An antibody Fv against MltG

A leucine in a surface loop sat at the heart of this site on MltG, an endolytic transglycosylase from Tepidibacter, surrounded mostly by polar and charged residues. All structures and binding outcomes here came from computation, and none was measured experimentally.

The target: MNINTTIEDTKTPSEDNSKIAMQDVVYFQVKSGQSGAQVASNLEDLGLIESSQDFLAKLKELNLENSIKANTYKLKTELSIDEIISILTK

The starting Fv: VH: EVQLVESGGGLVQPGGSLRLSCAASGFSISDAGMHWVRQAPGKGLEWVAVIIPEIGLTAYADSVKGRFTISADTSKNTAYLQMNSLRAEDTAVYYCARQPLGGVNALDYWGQGTLVTVSS VL: DIQMTQSPSSLSASVGDRVTITCRASQDIDDYLAWYQQKPGKAPKLLIYSASSLYSGVPSRFSGSGSGTDFTLTISSLQPEDFATYYCQQNYNIYLTFGQGTKVEIK

This is the structural model for those sequences.
């Protein structure tokens, strides 16, 4: 798995800065030939999704199981399953 | 009863623009993939574009990418195809078609089509 | 991307004949294949999805078979209303592609 984590300079919530949140970004690689199940497992392992089974079920429901493109993606850690699917299948 | 009604076709000069509408009834377009498929006179079917409103996904055939934009207004239950920089080879009947999600994996309902003619 | 090639481009047949039409994909598409019927001046109608599943309301004389790259639509006993053009279409991914069509004509 060729996953790199890049953390931008952030201010964590505190009493002075509770309304300011920094966005963590993960560079997520999908390699040519990876299955939807492998992609879903990798997303879960990185904590980008809570459940690989739910992600895969959503892909199947949308008929996008074979539409994930090989690429290196810049993903925010707060994205929903729907947003991740849209990014990976464009 | 599922129905799809296309409108907005007509005669337009090369380089011009046209917006097609696909008004849907009997289902919510939020539960479907909405497709445009075109057919040039005497020719076969050519897929043009899809929108899956639930996740905001759009995709296009290479022949129209950068010139056509598919969109949806779920409050009006209508899909749209904005066609810019039109060319003679875009002359076709344009159908909208439904892909149900989580079921029949195919285009199960089609509209009647609307004719677009691009001519000088 | 995924190319779909139909054979034959046209055929002539008599009422009652068994008709077969083939469709070949340029890559393995599992069973992600649909068949449509189109009559002149009309929109296509879905016949078969998932290679072999008969769509609701379609007569049982229509059947589909195949998986991977080679697919067949069969009309077991051709009826007068079956003279039309037939298209296969892959939906393995979101970039749909159609075969070029097969025109079935009365002999």
């Amino acid at each position: 798995m060729n996953i790199n984590t890049t953390i931008e300079d952030t201010k964590t919530p505190s009493e002075d800065n509770s309304k300011i949140a920094m966005q963590d970004v993960v560079y997520f690689q999908v390699k040519s030939g990876q299955s939807g199940a492998q992609v879903a497992s990798n997303l879960e392992d990185l904590g980008l999704i809570e459940s690989s089974q739910d992600f895969l079920a959503k892909l199947k429901e949308l008929n996008l199981e074979n539409s994930i493109k090989a690429n290196t993606y810049k993903l925010k850690t707060e994205l929903s399953i729907d947003e991740i699917i849209s990014i990976l299948t464009k | 009863e599922v129905q799809l009604v296309e409108s907005g076709g007509g005669l337009v000069q090369p380089g011009g623009s046209l917006r097609l509408s696909c008004a849907a009834s009997g289902f919510s377009i939020s539960d479907a993939g909405m497709h445009w498929v075109r057919q040039a006179p005497g020719k076969g079917l050519e897929w043009v574009a899809v929108i899956i409103p639930e996740i905001g996904l759009t995709a296009y055939a290479d022949s129209v990418k950068g010139r056509f934009t598919i969109s949806a207004d779920t409050s009006k239950n209508t899909a749209y195809l904005q066609m810019n920089s039109l060319r003679a080879e875009d002359t076709a009947v344009y159908y909208c078609a439904r892909q149900p999600l989580g079921g029949v994996n195919a285009l199960d309902y089609w509209g009647q089509g609307t004719l677009v003619t691009v001519s000088s | 991307d995924i190319q779909m090639t139909q054979s034959p481009s046209s055929l002539s047949a008599s009422v009652g004949d068994r008709v077969t039409i083939t469709c070949r994909a340029s890559q393995d598409i599992d069973d992600y294949l649909a068949w449509y019927q189109q009559k002149p001046g009309k929109a296509p109608k879905l016949l078969i999805y998932s290679a072999s599943s008969l769509y609701s309301g379609v007569p049982s004389r229509f059947s589909g078979s195949g998986s991977g790259t080679d697919f067949t639509l069969t009309i077991s006993s051709l009826q007068p209303e079956d003279f039309a053009t037939y298209y296969c279409q892959q939906n393995y991914n979101i970039y749909l592609t159609f075969g070029q069509g097969t025109k079935v004509e009365i002999k």

Binder residues carry H: or L: for the heavy or light chain, and target residues have no prefix. Numbering is sequential along each chain.

That leucine, L64, lay against H:I52, H:L57 and L:I94. CDR-H2 also reached K58 and D82, CDR-H3 followed E61 to N63, and CDR-L3 met N66, S67 and K69. Each variant was made from the reference, the best design so far, beginning with this Fv.

The first variant, H:I55->Q/L:N93->K, replaced an isoleucine resting on L62 and D82 and an asparagine against S67. It was predicted to impair binding severely. No reliable pose emerged, so lost hydrophobic cover for L62 was only a possible cause.

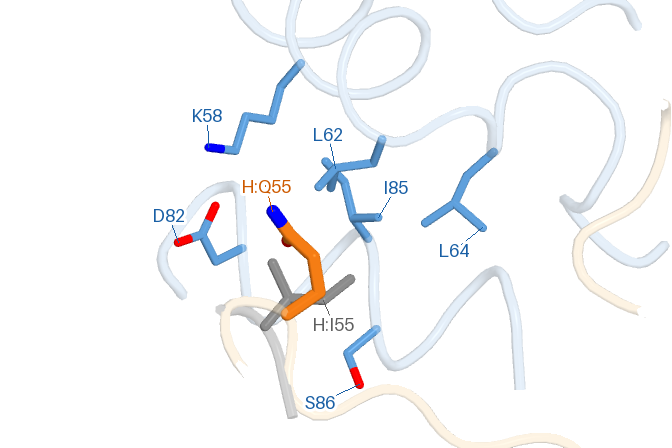
H:I55->Q laid onto the reference pose near L62 and D82, with the old side chain gray, the new one orange and target residues blue. In every panel, a dashed line is a polar contact in that particular model; only those that persist from model to model count as bonds in the text.

H:E54->V/H:G56->D/H:T58->E changed a glutamate that formed a salt bridge with K58 despite lying near E61 and D82, a glycine that grazed S86 and K90, and a threonine without a steady partner. The calculation disfavored it. The Fv could not be placed with confidence, and the missing salt bridge was one suspect among several.

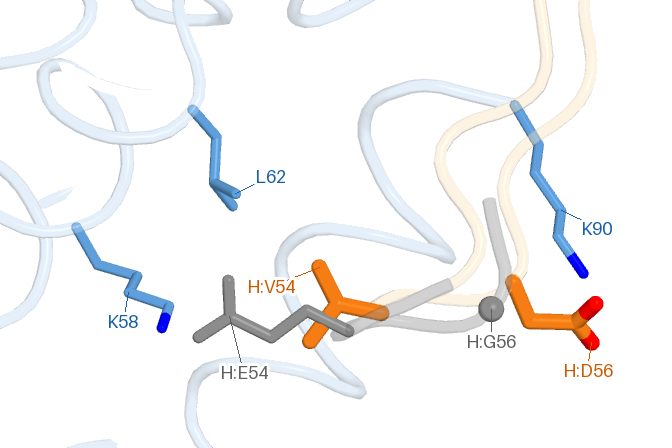
H:E54->V/H:G56->D with K58, L62 and K90.

In CDR-L3, L:Y92->E/L:N93->Y altered the tyrosine that lay against N66 and hydrogen-bonded to it through the backbone, along with the asparagine beside S67. The pair was expected to hurt badly. It gave no dependable complex from which to tell the two effects apart.

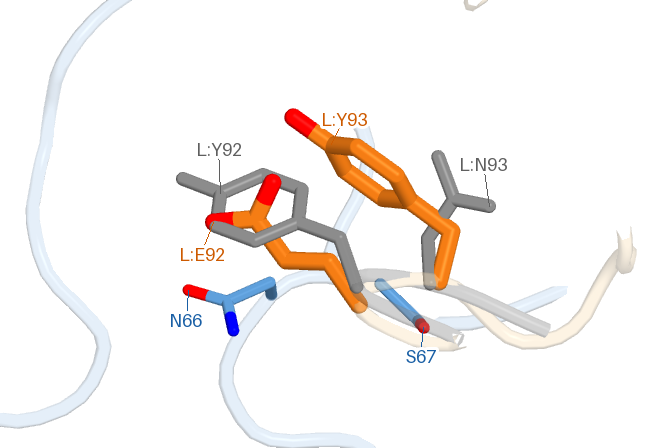
L:Y92->E/L:N93->Y laid onto the reference pose beside N66 and S67.

H:I52->Y/H:E54->S/H:I55->V reworked the CDR-H2 residues touching L64, K58, and L62 with D82, respectively. This was predicted to be very damaging. Again the pose was uncertain and no single edit could be blamed. The starting Fv remained the reference.

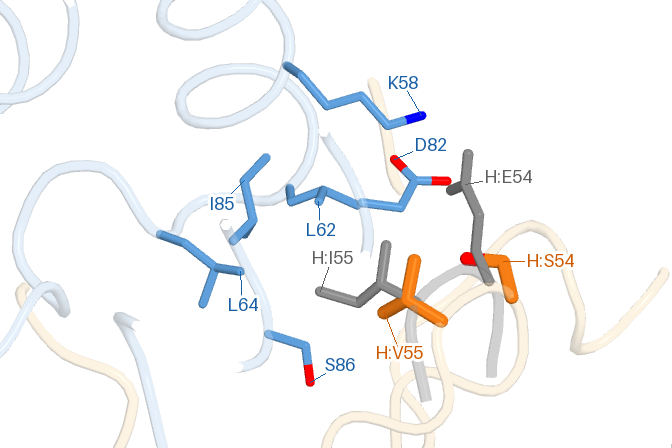
H:E54->S/H:I55->V laid onto the reference pose near K58, L62 and D82.

L:I94->K replaced an isoleucine that leaned on L64 and S67 and made a backbone hydrogen bond to S67. It was predicted to improve binding and became the reference. The lysine kept both S67 interactions, gave up L64 and hydrogen-bonded to the backbone of T89. An amine suits an exposed carbonyl at a helix end, which probably outweighed the accompanying loss of contact between H:L57 and K90 and between L:Y95 and K69.

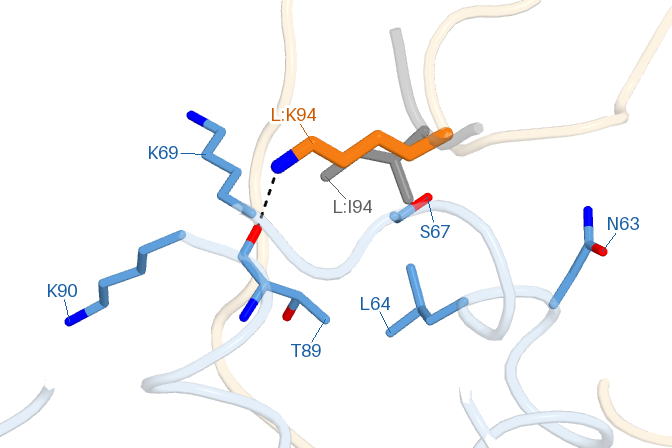
L:I94->K among L64, S67, K69 and T89.

H:I52->Y enlarged a residue that now only brushed L62 and L64. The edit was expected to hurt and was dropped. The tyrosine settled against L64, as did L:K94, and L:N93 met S67, so the contacts did not explain the result.

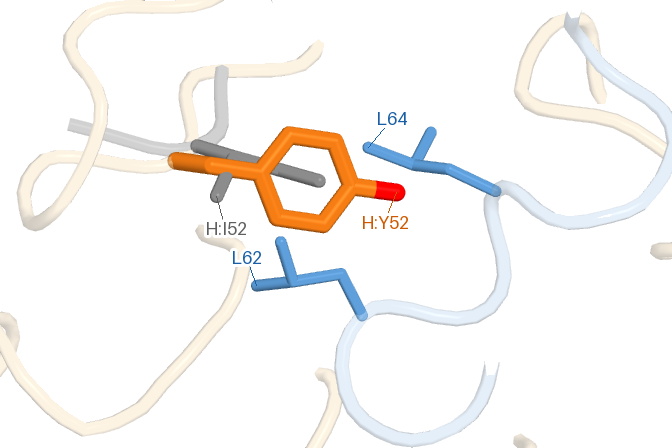
H:I52->Y beside L62 and L64.

H:I52->Y/H:L101->N/L:Y92->F combined that edit with changes to a leucine lying on L62 and the tyrosine hydrogen-bonded to N66. The variant was disfavored by the calculation. H:Y52 met L64 and H:N101 lay against E61, while L:F92 kept its packing and backbone bond at N66 but lost the other hydrogen bond. That loss may have contributed, although H:I52->Y had already fared poorly alone.

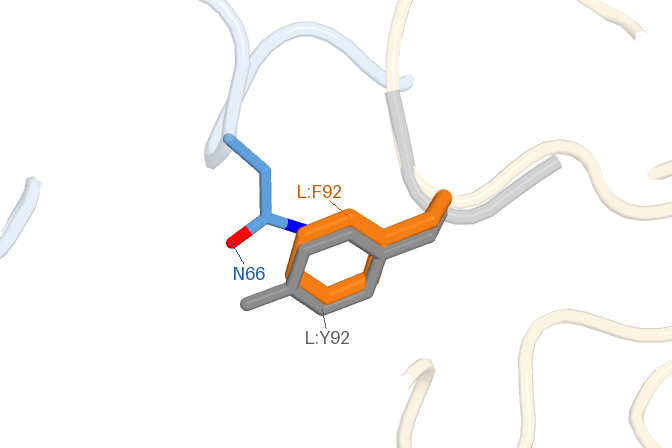
L:Y92->F beside N66.

H:Q99->V/H:L101->N/L:Y32->H replaced a glutamine skimming L62 and N63, the leucine on L62, and a tyrosine hydrogen-bonded to E65. The set was predicted to be advantageous, and all three edits were carried forward. The new residues made only glancing contacts: H:V99 with N63, H:N101 with E61 and L62, and L:H32 with N66. H:I52 closed onto L64, but H:N105 and L:N91 lost their hydrogen bonds to N63. Nothing here clearly accounted for the gain.

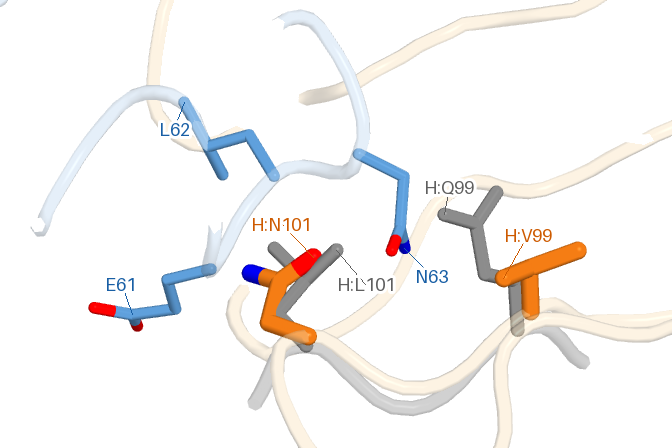
H:Q99->V/H:L101->N with E61, L62 and N63.

H:I55->F/L:Y92->L changed the isoleucine nestled among L62, D82 and S86, with a backbone bond to S86, and the tyrosine against N66. It was predicted to impair binding greatly, and no trustworthy pose was found. A phenyl ring may have been too bulky for that niche, or leucine a poor substitute for the ring at N66.

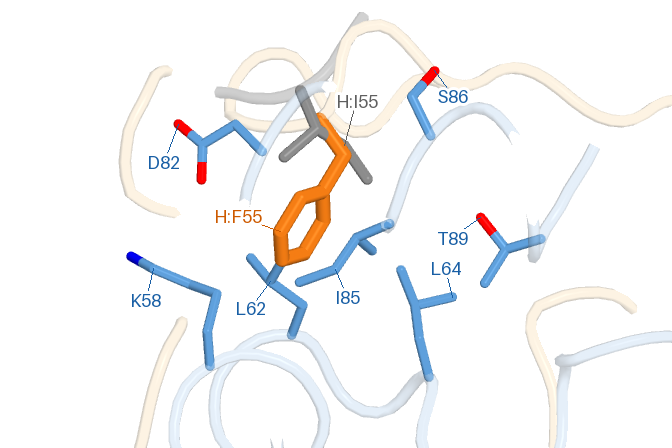
H:I55->F laid onto the reference pose among L62, D82, I85 and S86.

H:E54->S/H:G102->S/L:K94->I edited the salt-bridge partner of K58, a glycine bonded backbone to backbone with E61, and the lysine linking S67 and T89. The calculation strongly disfavored it. Both serines made only faint contact, and the isoleucine returned to L64 and S67. The polar links to K58, E61 and T89 were all gone, which together probably explained the drop.

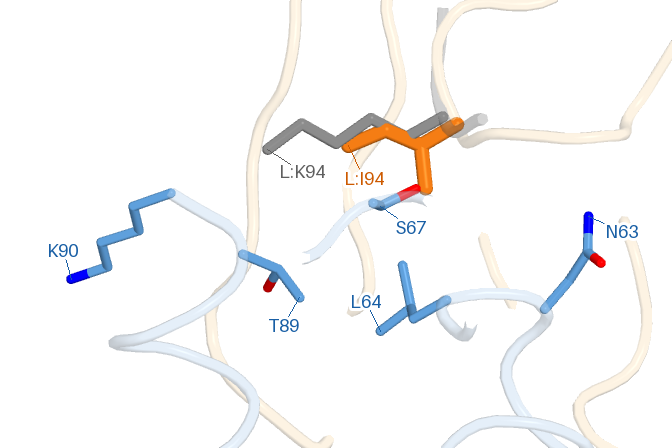
L:K94->I with L64, S67 and T89.

H:S28->T altered a CDR-H1 serine with no lasting target contact. It was predicted to be tolerated, with essentially no change, and the reference kept its serine. The threonine likewise found no partner, as fits a position outside the interface.

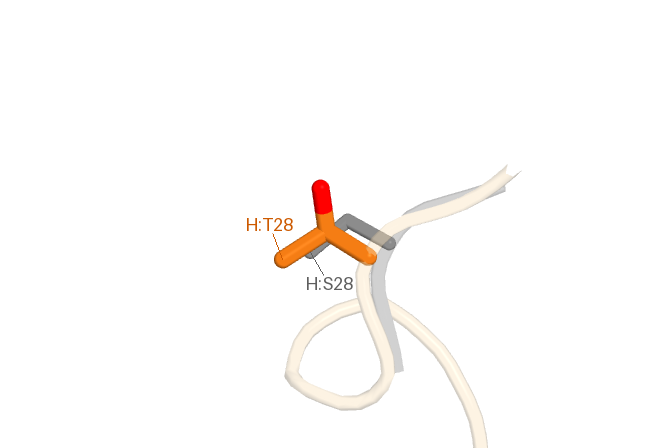
H:S28->T, with no target residue near enough to draw.

H:G33->N/H:I52->Y/L:Y95->D replaced an unengaged glycine, the isoleucine on L64, and a tyrosine that was again hydrogen-bonded to K69. This variant was expected to help and became the reference. H:Y52 spanned both L62 and L64, H:N33 grazed L62, and L:D95 had no steady partner. Meanwhile H:L57 regained K90, H:N105 its bond to N63, and L:K94 reached L64. Since the same tyrosine had been disfavored earlier, its value seemed to depend on its neighbors, perhaps on whether they let it cover both leucines.

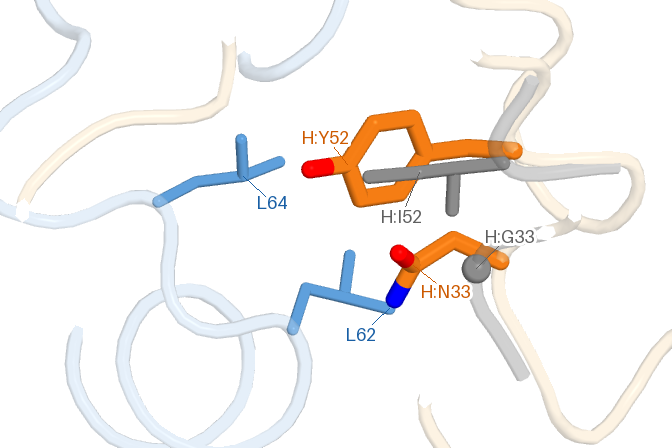
H:G33->N/H:I52->Y beside L62 and L64.

L:K94->I, now alone, removed a lysine that touched L64 and S67, bonded to the T89 backbone and sat near the like charge of K69. The reversion was predicted to be highly damaging, so lysine stayed. Isoleucine retained only the backbone bond to S67, supporting the inference that reaching T89 was worth any repulsion from K69.

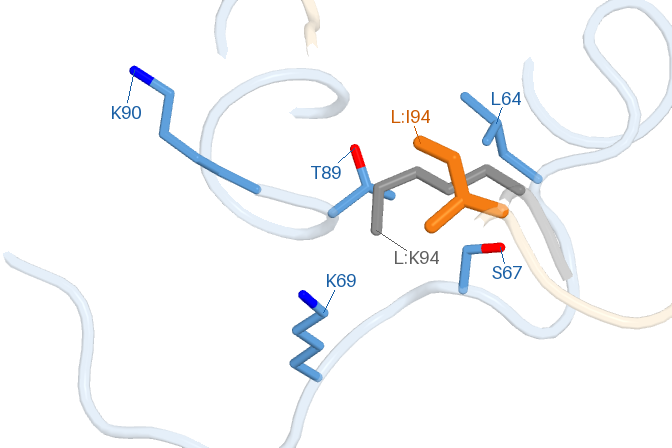
L:K94->I among L64, S67, K69 and T89.

H:G56->D/H:V104->N changed a glycine at the fringe of S86 and a valine with no regular target contact. The calculation favored the pair, and both were kept. The aspartate still only brushed S86, and the asparagine stayed unengaged. Elsewhere H:N101 settled on L62 and L:N91 regained its backbone bond to N63, while H:N105 lost its own bond there. The benefit may therefore have been indirect, through loop positioning.

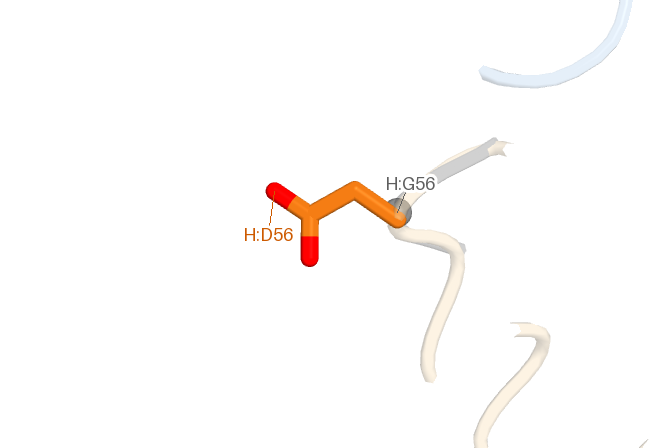
H:G56->D, with no target residue close enough to show.

H:L57->M/H:N105->V/L:N91->S replaced the leucine across L64, T89 and K90 and two asparagines at N63, the first resting against it and the second bonded through its backbone. It was predicted to impair binding and was set aside. Methionine added S86 and both N63 interactions survived, but H:N101 slipped from L62. These small shifts left the cause unclear.

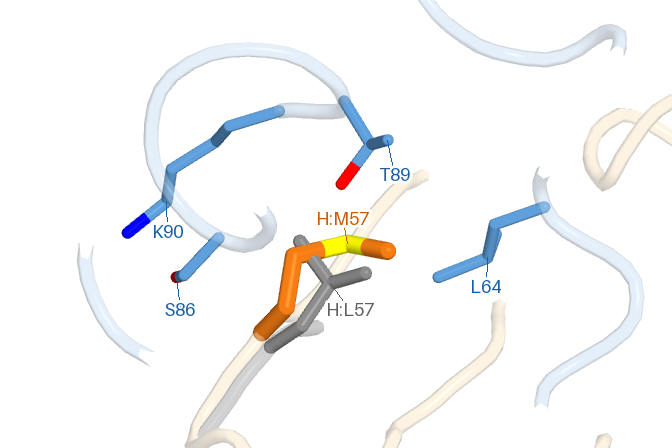
H:L57->M with L64, S86, T89 and K90.

The best design overall carried H:G33->N/H:I52->Y/H:G56->D/H:Q99->V/H:L101->N/H:V104->N and L:Y32->H/L:I94->K/L:Y95->D. It was predicted to improve binding greatly over the start, with a confidently modelled interface.

Its sequence: VH: EVQLVESGGGLVQPGGSLRLSCAASGFSISDANMHWVRQAPGKGLEWVAVIYPEIDLTAYADSVKGRFTISADTSKNTAYLQMNSLRAEDTAVYYCARVPNGGNNALDYWGQGTLVTVSS VL: DIQMTQSPSSLSASVGDRVTITCRASQDIDDHLAWYQQKPGKAPKLLIYSASSLYSGVPSRFSGSGSGTDFTLTISSLQPEDFATYYCQQNYNKDLTFGQGTKVEIK

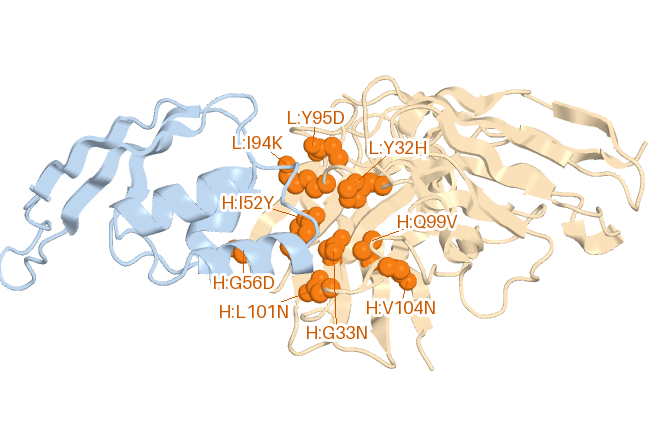
The whole final complex, with the target pale blue, the binder pale orange and side chains that differ from the start as orange spheres.

Against this site, the predictions favored hydrophobic cover for L62 and L64, surrounded by polar anchors. H:I55 and H:L57 supplied aliphatic cover, joined by a tyrosine at H:52 that was favored only alongside H:G33->N/L:Y95->D. The best-isolated preference was lysine over isoleucine at L:94, reaching the T89 backbone. The other anchors were the acidic H:E54 at K58, the backbones of H:G102 at E61 and L:N91 at N63, and the aromatic L:Y92 at N66.

The predictions argued against replacing H:E54, H:I55 or L:Y92, since every variant that did so was disfavored, though none of those edits was tested alone. They also argued against adding bulk merely to gain contact, whereas combinations that put small polar residues at the rim were repeatedly favored when those three positions were left intact.